Nanobody substitutions at the FliT interface

The starting design was a 124-residue nanobody (VHH), modelled with all three CDR loops against a mostly helical surface of its target, flagellar protein FliT from a Verrucomicrobiales bacterium. All structures and binding outcomes here were predicted by computation, not measured. Numbering is sequential along each chain and follows no antibody scheme.

Target sequence: MMKTDSTTTLLREWKRLSDAESTAITLRDWDELNRLLDEKSRLQGLLDDYEAEDYNAEGRALVSELINRTTLNQARLETEMTVVQGQIQDTDRAASNIRKVDQAYGAKPADNYWQTYS

Starting nanobody: QVQLVESGGGLVQAGDSLTLSCAASGRTYTIFGVGWFRQHPGKEREFVASIGTYSGRTYYADSVKGRFTISRDDVKNMVYLQMNSLKPEDTAVYYCAASLLPGRSDNAEYYDYWGQGTQVTVSS

In silico complex, binder last:
Amino acid sequence: MMKTDSTTTLLREWKRLSDAESTAITLRDWDELNRLLDEKSRLQGLLDDYEAEDYNAEGRALVSELINRTTLNQARLETEMTVVQGQIQDTDRAASNIRKVDQAYGAKPADNYWQTYS
Amino acid sequence: QVQLVESGGGLVQAGDSLTLSCAASGRTYTIFGVGWFRQHPGKEREFVASIGTYSGRTYYADSVKGRFTISRDDVKNMVYLQMNSLKPEDTAVYYCAASLLPGRSDNAEYYDYWGQGTQVTVSS
């Protein structure tokens, strides 16, 4: 398999994971979201071993799409976290899931949002 | 939309050490790699070092290997360039750059966002 075929295959799998992430966020299925984020992190690490020349036009279009999906998922997650915060009283499970998601998305400085509940 | 701000530049003497910082803000979750470039007076930007966001793999220009170390703090969205054993030849404006394409590159063309730069001056 050529490197350009391998990068395209990995990017298509990333797209599948991003679609599943969107669904998990909507359903507030935090356990599934955490599992998907772990798989995505592993895929992203594999892609880091490639160089810019290893992507063809399809691969670059997929990267652009995945960046857009990441942006949309982050915005939706922030919306869901606001709703969850309004519903949370003292649930440790919800607070734990918020910390895991914050680690995965690297929300800098989400001090007001995350720290208020931790 | 990502903003990068470099800091830590200044005037030092040959043999000194200096740490540059790059603070990323905005949609930082879209960044796949961060690199440092430098521009000597009257010359084009040249690659210094890069680090992959997920693998943590680092790459260095031959001129800085063994003296410079790139590192990152994922929680703070910070990338650092530790510069040891500085030489007058290291005098330049140092730029932080971020890539939206997975993988690494020493080619400035593959970096999508750039900071405004920080001056490092090494006197003999």

In CDR1, Arg27, Tyr29 and Thr30 lay along the target helix carrying Ile67, Thr70, Thr71 and Gln74, while Phe32 rested on target Trp14. CDR2 made polar contacts with target Gln44, Asp48 and Asp49. In CDR3, Leu101 and Pro102 covered target Tyr55 and Val63, and Arg104 formed a salt bridge with target Glu51. This design served as the first baseline, the best design so far, on which each candidate was built and against which it was compared.

The first candidate was Tyr54Phe/Leu101Lys. Tyr54 in CDR2 had hydrogen-bonded to target Gln44 and, through its backbone, Asp48, while Leu101 had sat against target Ala52, Tyr55 and Val63. The pair was computed to be unfavorable and was dropped. No reliable binding arrangement emerged. Losing a hydroxyl or putting a charge on a largely nonpolar patch could each have been responsible.

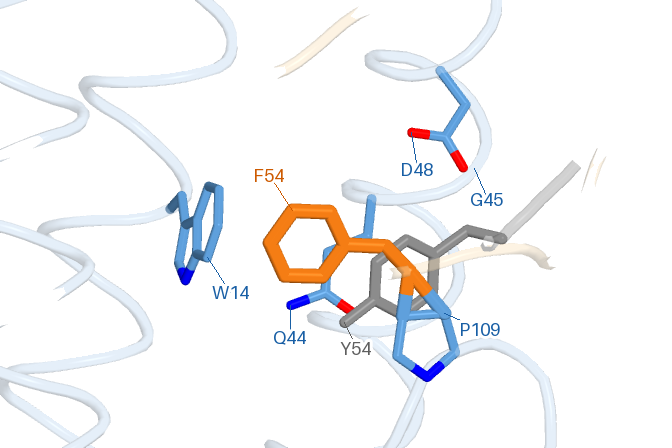
Tyr54Phe is shown with target Trp14, Gln44, Gly45 and Asp48, with the old side chain in gray, the new one in orange and target residues in blue. The close-ups each come from a single predicted structure, whose polar contacts are dashed; a bond that most other predictions lack is treated as absent in the text.

Ile31Tyr/Tyr110Glu changed a CDR1 residue with no consistent target contact and a CDR3 residue that lay against target Ala52. This combination was computed to be favorable and became the baseline. The nanobody shifted, and Tyr31 met target Ile67 and Thr70 and hydrogen-bonded to Gln74, although neighboring Tyr29 lost its hold on that helix. Glu110 kept the Ala52 contact and added a salt bridge to target Arg60. Both the longer aromatic side chain and the complementary charge plausibly helped, but neither was tested alone.

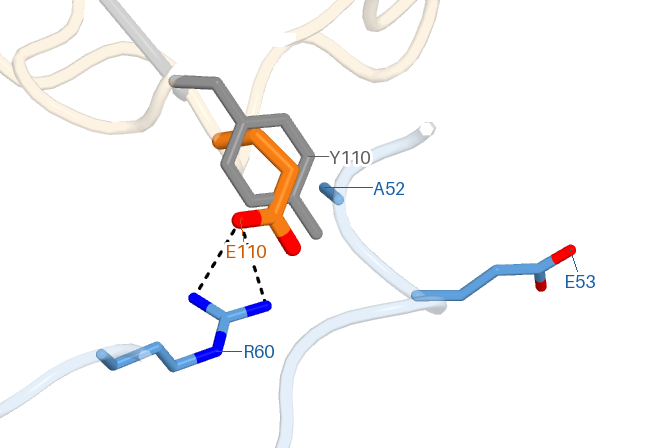
Tyr110Glu is shown with target Ala52, Glu53 and Arg60.

Gly56Phe placed a ring at a CDR2 position that had only grazed target Asp48. The computed effect was neutral, so Gly56 stayed. Although the pose moved, phenylalanine also just grazed Asp48, suggesting that the added bulk found little to rest on.

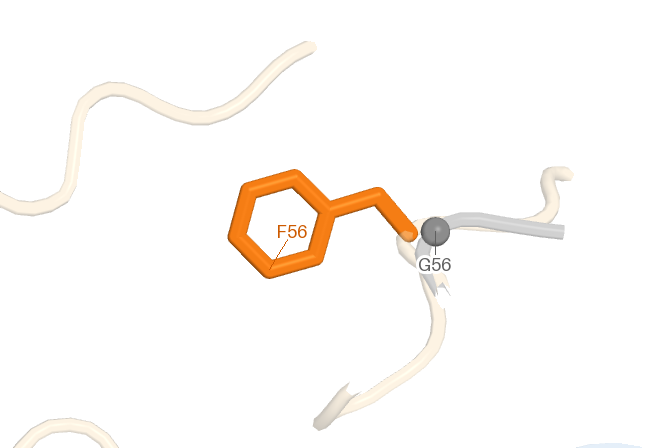
Gly56Phe is shown with no target residue close enough to be drawn.

Thr30Gly removed a CDR1 side chain that by then had no stable contact with the target. It was computed to make little difference and was not kept. The nanobody repositioned, but glycine made no lasting contact either, so there was probably little to lose in that baseline.

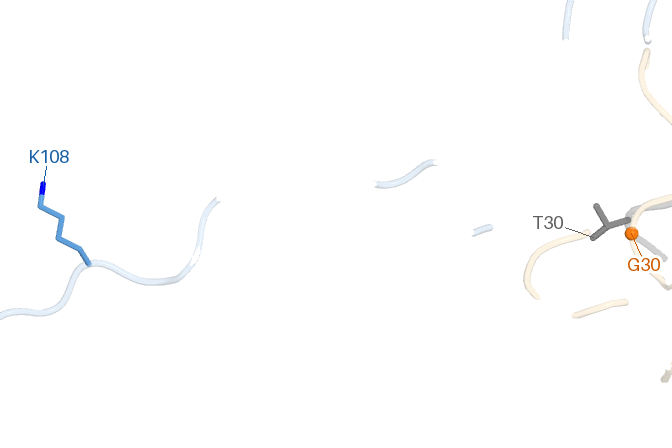
Thr30Gly is shown with target Lys108.

Next came Thr53Asn in CDR2, where threonine had made a backbone hydrogen bond to target Asp48. The prediction was essentially unchanged, and the baseline stood. Asparagine kept the same bond, as might be expected of an interaction that uses the main chain.

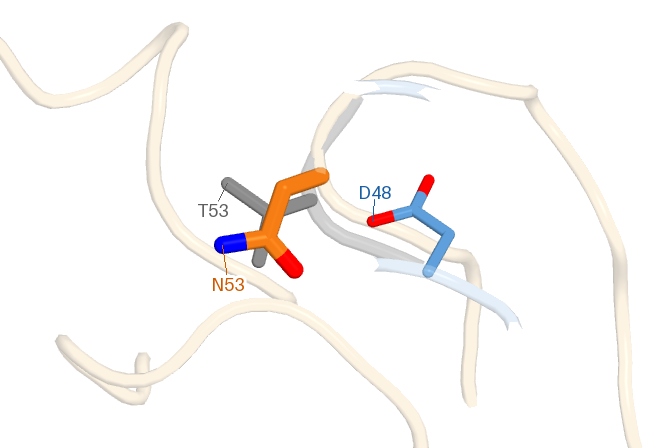
Thr53Asn is shown with target Asp48.

Leu100Arg replaced a CDR3 leucine in marginal contact with target Val63 and Ile67. Computed to be favorable, it was carried forward. Arg100 lay against Ile67 with no salt bridge seen, so its long aliphatic stem may have been the useful part. The benefit could also have been indirect: in CDR1, Tyr29 regained target Thr71 and Gln74, and Thr30 met Ile67 as Tyr31 left it.

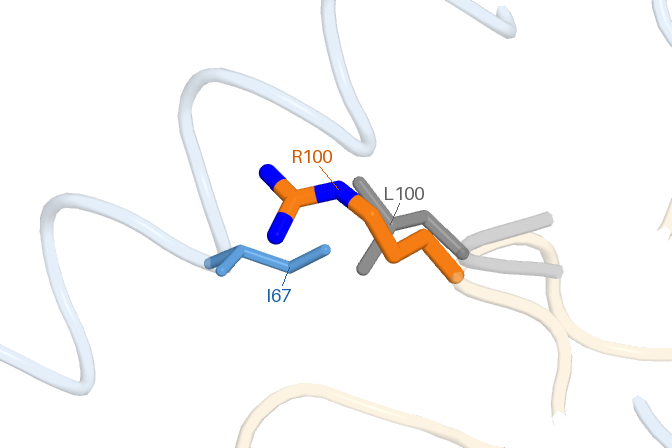
Leu100Arg is shown with target Ile67.

Thr53Ile returned to the threonine whose backbone bonded to target Asp48. The substitution was computed to be favorable and entered the baseline. Isoleucine made that same bond and nothing new, so the contacts did not explain the gain. A nonpolar, branched side chain might have supported the loop better than threonine or asparagine.

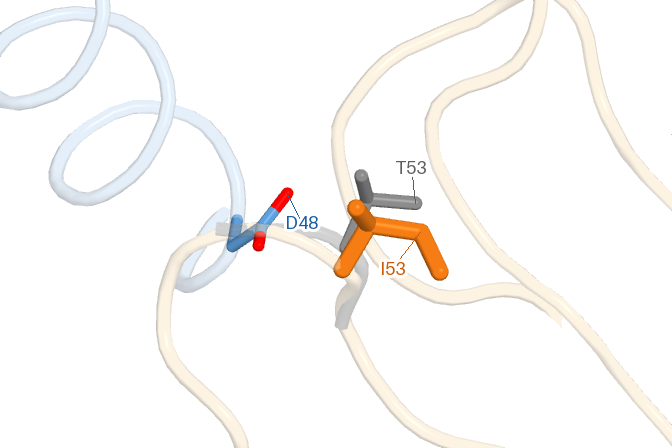
Thr53Ile is shown with target Asp48.

Thr28Ile/Thr30Ile altered CDR1, where Thr28 had no regular partner and Thr30 now rested on target Ile67. The result was computed to be favorable, and both substitutions were retained. Ile28 still lacked a steady contact, while Ile30 made a backbone hydrogen bond to target Gln74. In the shifted pose, Arg27 formed a salt bridge with target Glu78, and Tyr29 left Thr70, reached Ala75 and hydrogen-bonded to Glu78. Tyr54 gave up its original hydrogen bonds to target Gln44 and Asp48. The gain seemed to come from reseating the loops, and could not be assigned to either isoleucine.

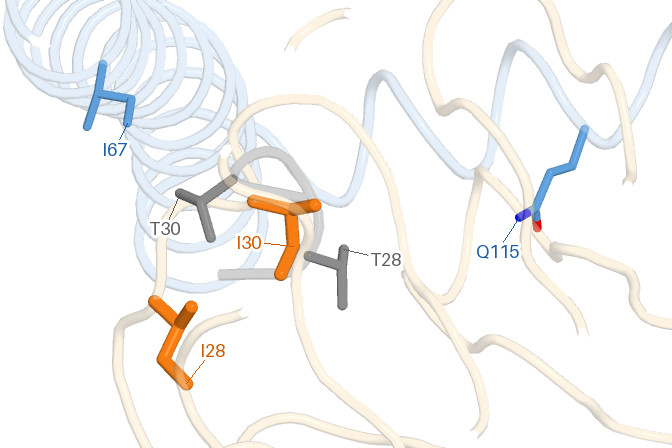
Thr28Ile/Thr30Ile is shown with target Ile67 and Gln115.

Arg57Lys kept the charge of a CDR2 residue that lay against target Gly45 and hydrogen-bonded to its backbone. It was computed to be strongly unfavorable, and arginine remained. Lysine preserved both interactions and also touched target Asp48, but the nanobody moved: Tyr29 lost target Ala75 and Glu78, and Tyr31 lost Ile67. New contacts from Ile30 and Ser55 apparently did not compensate. Arginine's broad guanidinium group may have held the overall pose in a way that lysine's amine could not.

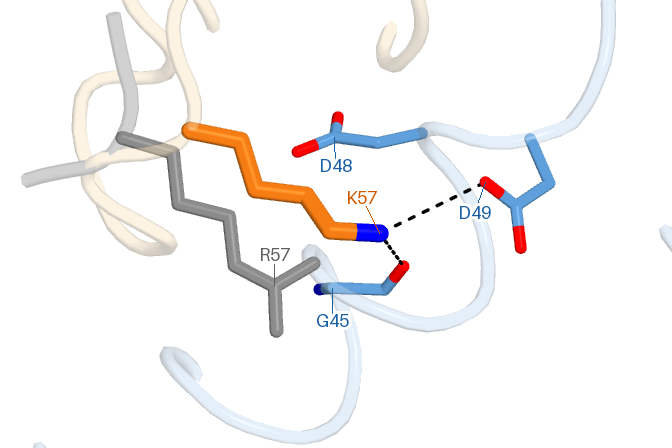
Arg57Lys is shown with target Gly45, Asp48 and Asp49.

In Tyr29Arg/Leu101Ser, the tyrosine had covered target Thr71, Gln74 and Ala75 and bonded to Glu78, and the leucine had contacted target Ala52 and Tyr55. This candidate was computed to be unfavorable by a wide margin and was set aside. In an altered pose, Arg29 lay against target Leu37 on another helix, and Ser101 only brushed Val63 and Ile67. Binder Tyr31 and Phe32 both came away from Ile67. Removing an aromatic and an aliphatic contact together probably loosened both CDR1 and CDR3.

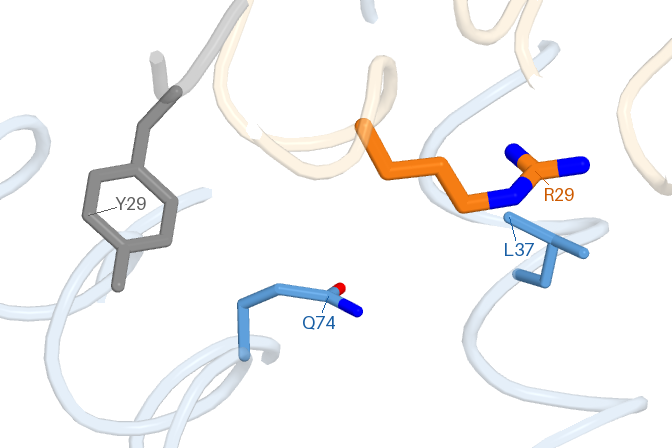
Tyr29Arg is shown with target Leu37 and Gln74, with the old binder superimposed on the new pose.

Tyr29Gln/Arg100Asn replaced the same tyrosine on the target's Thr71 to Glu78 stretch, along with an arginine now only lightly touching target Val63 and Ile67. The computed outcome was unfavorable, leaving the baseline in place. The pose changed, with Gln29 scarcely reaching target Thr70 and Gln74. Asn100 settled on Ile67, but binder Tyr31 lost that residue and Pro102 lost target Trp14. Glutamine likely could not replace the ring's flat surface, though the second substitution may have contributed.

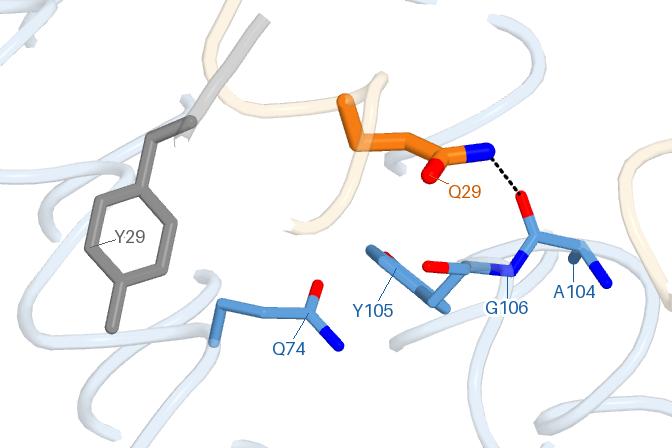
Tyr29Gln is shown with target Gln74, Ala104, Tyr105 and Gly106, with the old binder overlaid on the new pose.

Tyr29Pro/Tyr54Ile exchanged that CDR1 tyrosine and the one in CDR2, which in this baseline sat among target Trp14, Leu37, Lys40 and Gln44, with backbone hydrogen bonds to Ser41 and Gln44. The pair was computed to be very unfavorable and was discarded. Pro29 had no persistent contact, and Ile54 lay against target Gln44 and Gly45 with a backbone bond to Asp48. Binder Ser55 switched from Gln44 to Asp48, and Phe32 lost its bond to Gln44. CDR2 thus slid back toward its starting position, perhaps because the rings that had seated the nanobody were gone.

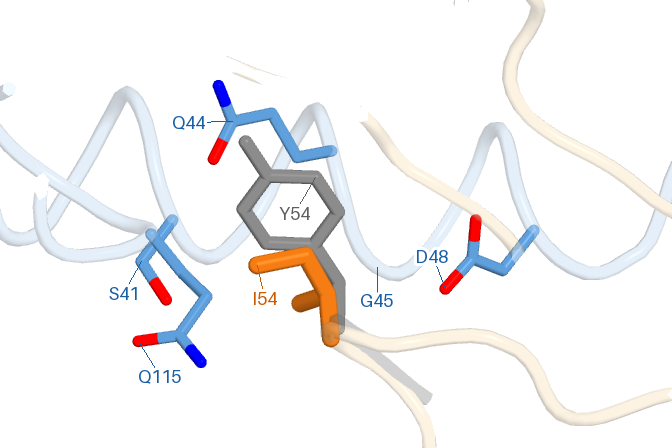
Tyr54Ile is shown with target Ser41, Gln44, Gly45 and Asp48, with the old binder placed on the new pose.

Phe32Leu/Gly52Leu involved a CDR1 ring that rested on target Trp14 and Ile67, with a backbone bond to Gln44, and a CDR2 glycine at the edge of contact with Gln44. Computed to be highly unfavorable, it was not adopted. The complex could not be modelled with confidence. Leucine may have covered Trp14 poorly, or a side chain at position 52 may have crowded the interface.

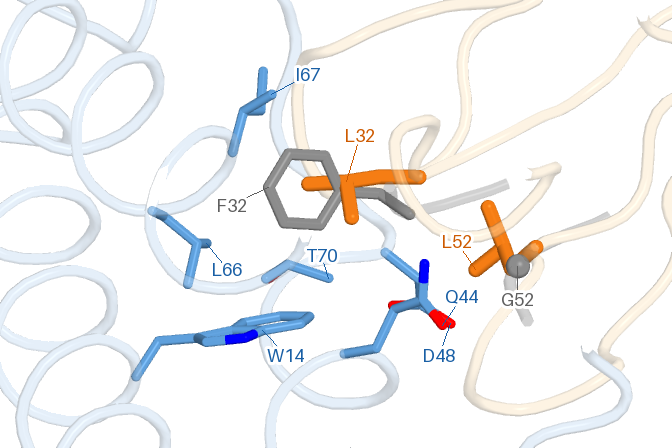
Phe32Leu/Gly52Leu is shown with target Trp14, Gln44, Asp48, Leu66, Ile67 and Thr70.

Ser55Leu changed a CDR2 serine that lay against target Gln44 and hydrogen-bonded to it through both side chain and backbone. On its own, this substitution was computed to be strongly unfavorable, so serine was kept. No dependable pose was found. Leucine has no hydroxyl and was probably too bulky for this close polar contact.

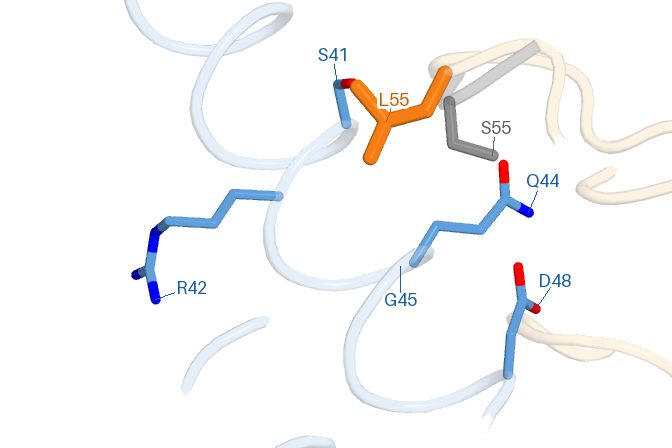
Ser55Leu is shown with target Ser41, Arg42, Gln44, Gly45 and Asp48, with the variant superimposed on the earlier design's pose.

Ile30Pro targeted the CDR1 residue whose backbone bonded to target Gln74. The effect was computed to be markedly unfavorable, and isoleucine stayed. Pro30 lost the bond and only skimmed target Ile67. As the nanobody moved, Tyr29 lost target Ala75 and Glu78, though Arg57 gained a salt bridge to target Asp49. Proline lacks an amide hydrogen and restricts the backbone, either of which could have unsettled the loop.

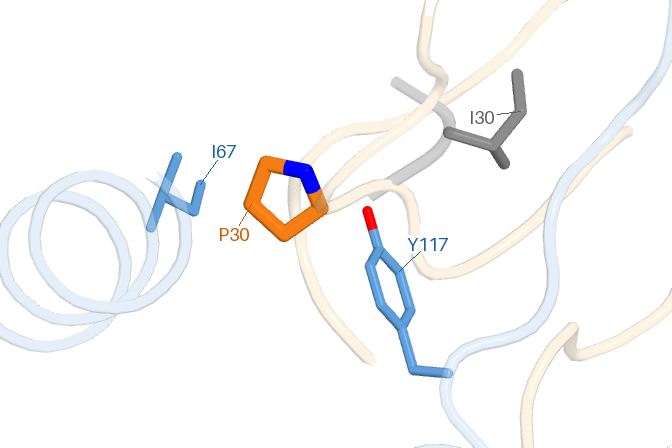
Ile30Pro is shown with target Ile67 and Tyr117, with the old binder overlaid on the new pose.

The best design overall carried Thr28Ile/Thr30Ile/Ile31Tyr/Thr53Ile/Leu100Arg/Tyr110Glu. It was computed to be far more favorable than the start, with a confidently predicted interface.

Final nanobody: QVQLVESGGGLVQAGDSLTLSCAASGRIYIYFGVGWFRQHPGKEREFVASIGIYSGRTYYADSVKGRFTISRDDVKNMVYLQMNSLKPEDTAVYYCAASRLPGRSDNAEEYDYWGQGTQVTVSS

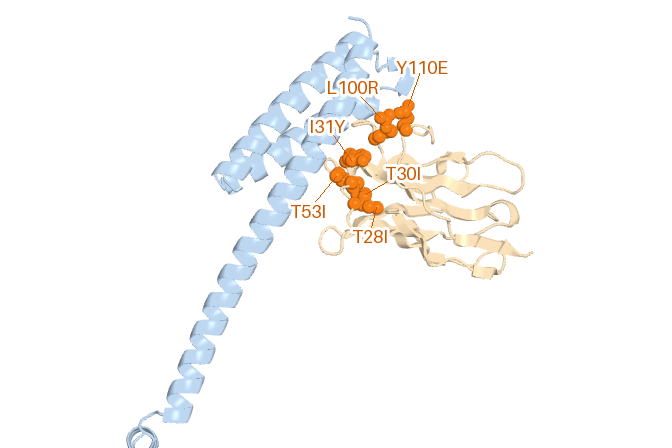
The final complex is shown with the target in pale blue, the binder in pale orange and side chains that differ from the start as orange spheres.

Overall, the predictions favored a binder with aromatic side chains on the target's helices: Tyr29 along Thr71 to Glu78, Tyr31 on Ile67, Phe32 on Trp14 and Ile67, and Tyr54 among Trp14, Leu37 and Lys40. Nonpolar Leu101 and Pro102 suited the patch around target Tyr55. Evidence for these preferences came from modelled contacts and paired substitutions. Target Gln44 was a hub for backbone hydrogen bonds and favored a small polar partner at binder position 55. At the edges, binder Arg27, Arg104 and Glu110 complemented target Glu78, Glu51 and Arg60, respectively.

Single substitutions supported isoleucine at binder position 53 and arginine at 57 and 100, while added bulk at 56 brought no computed benefit. The predictions argued against lysine at 57, leucine at 55 and proline at 30 and, less directly, against removing the rings at 29, 32 and 54 or making position 101 polar.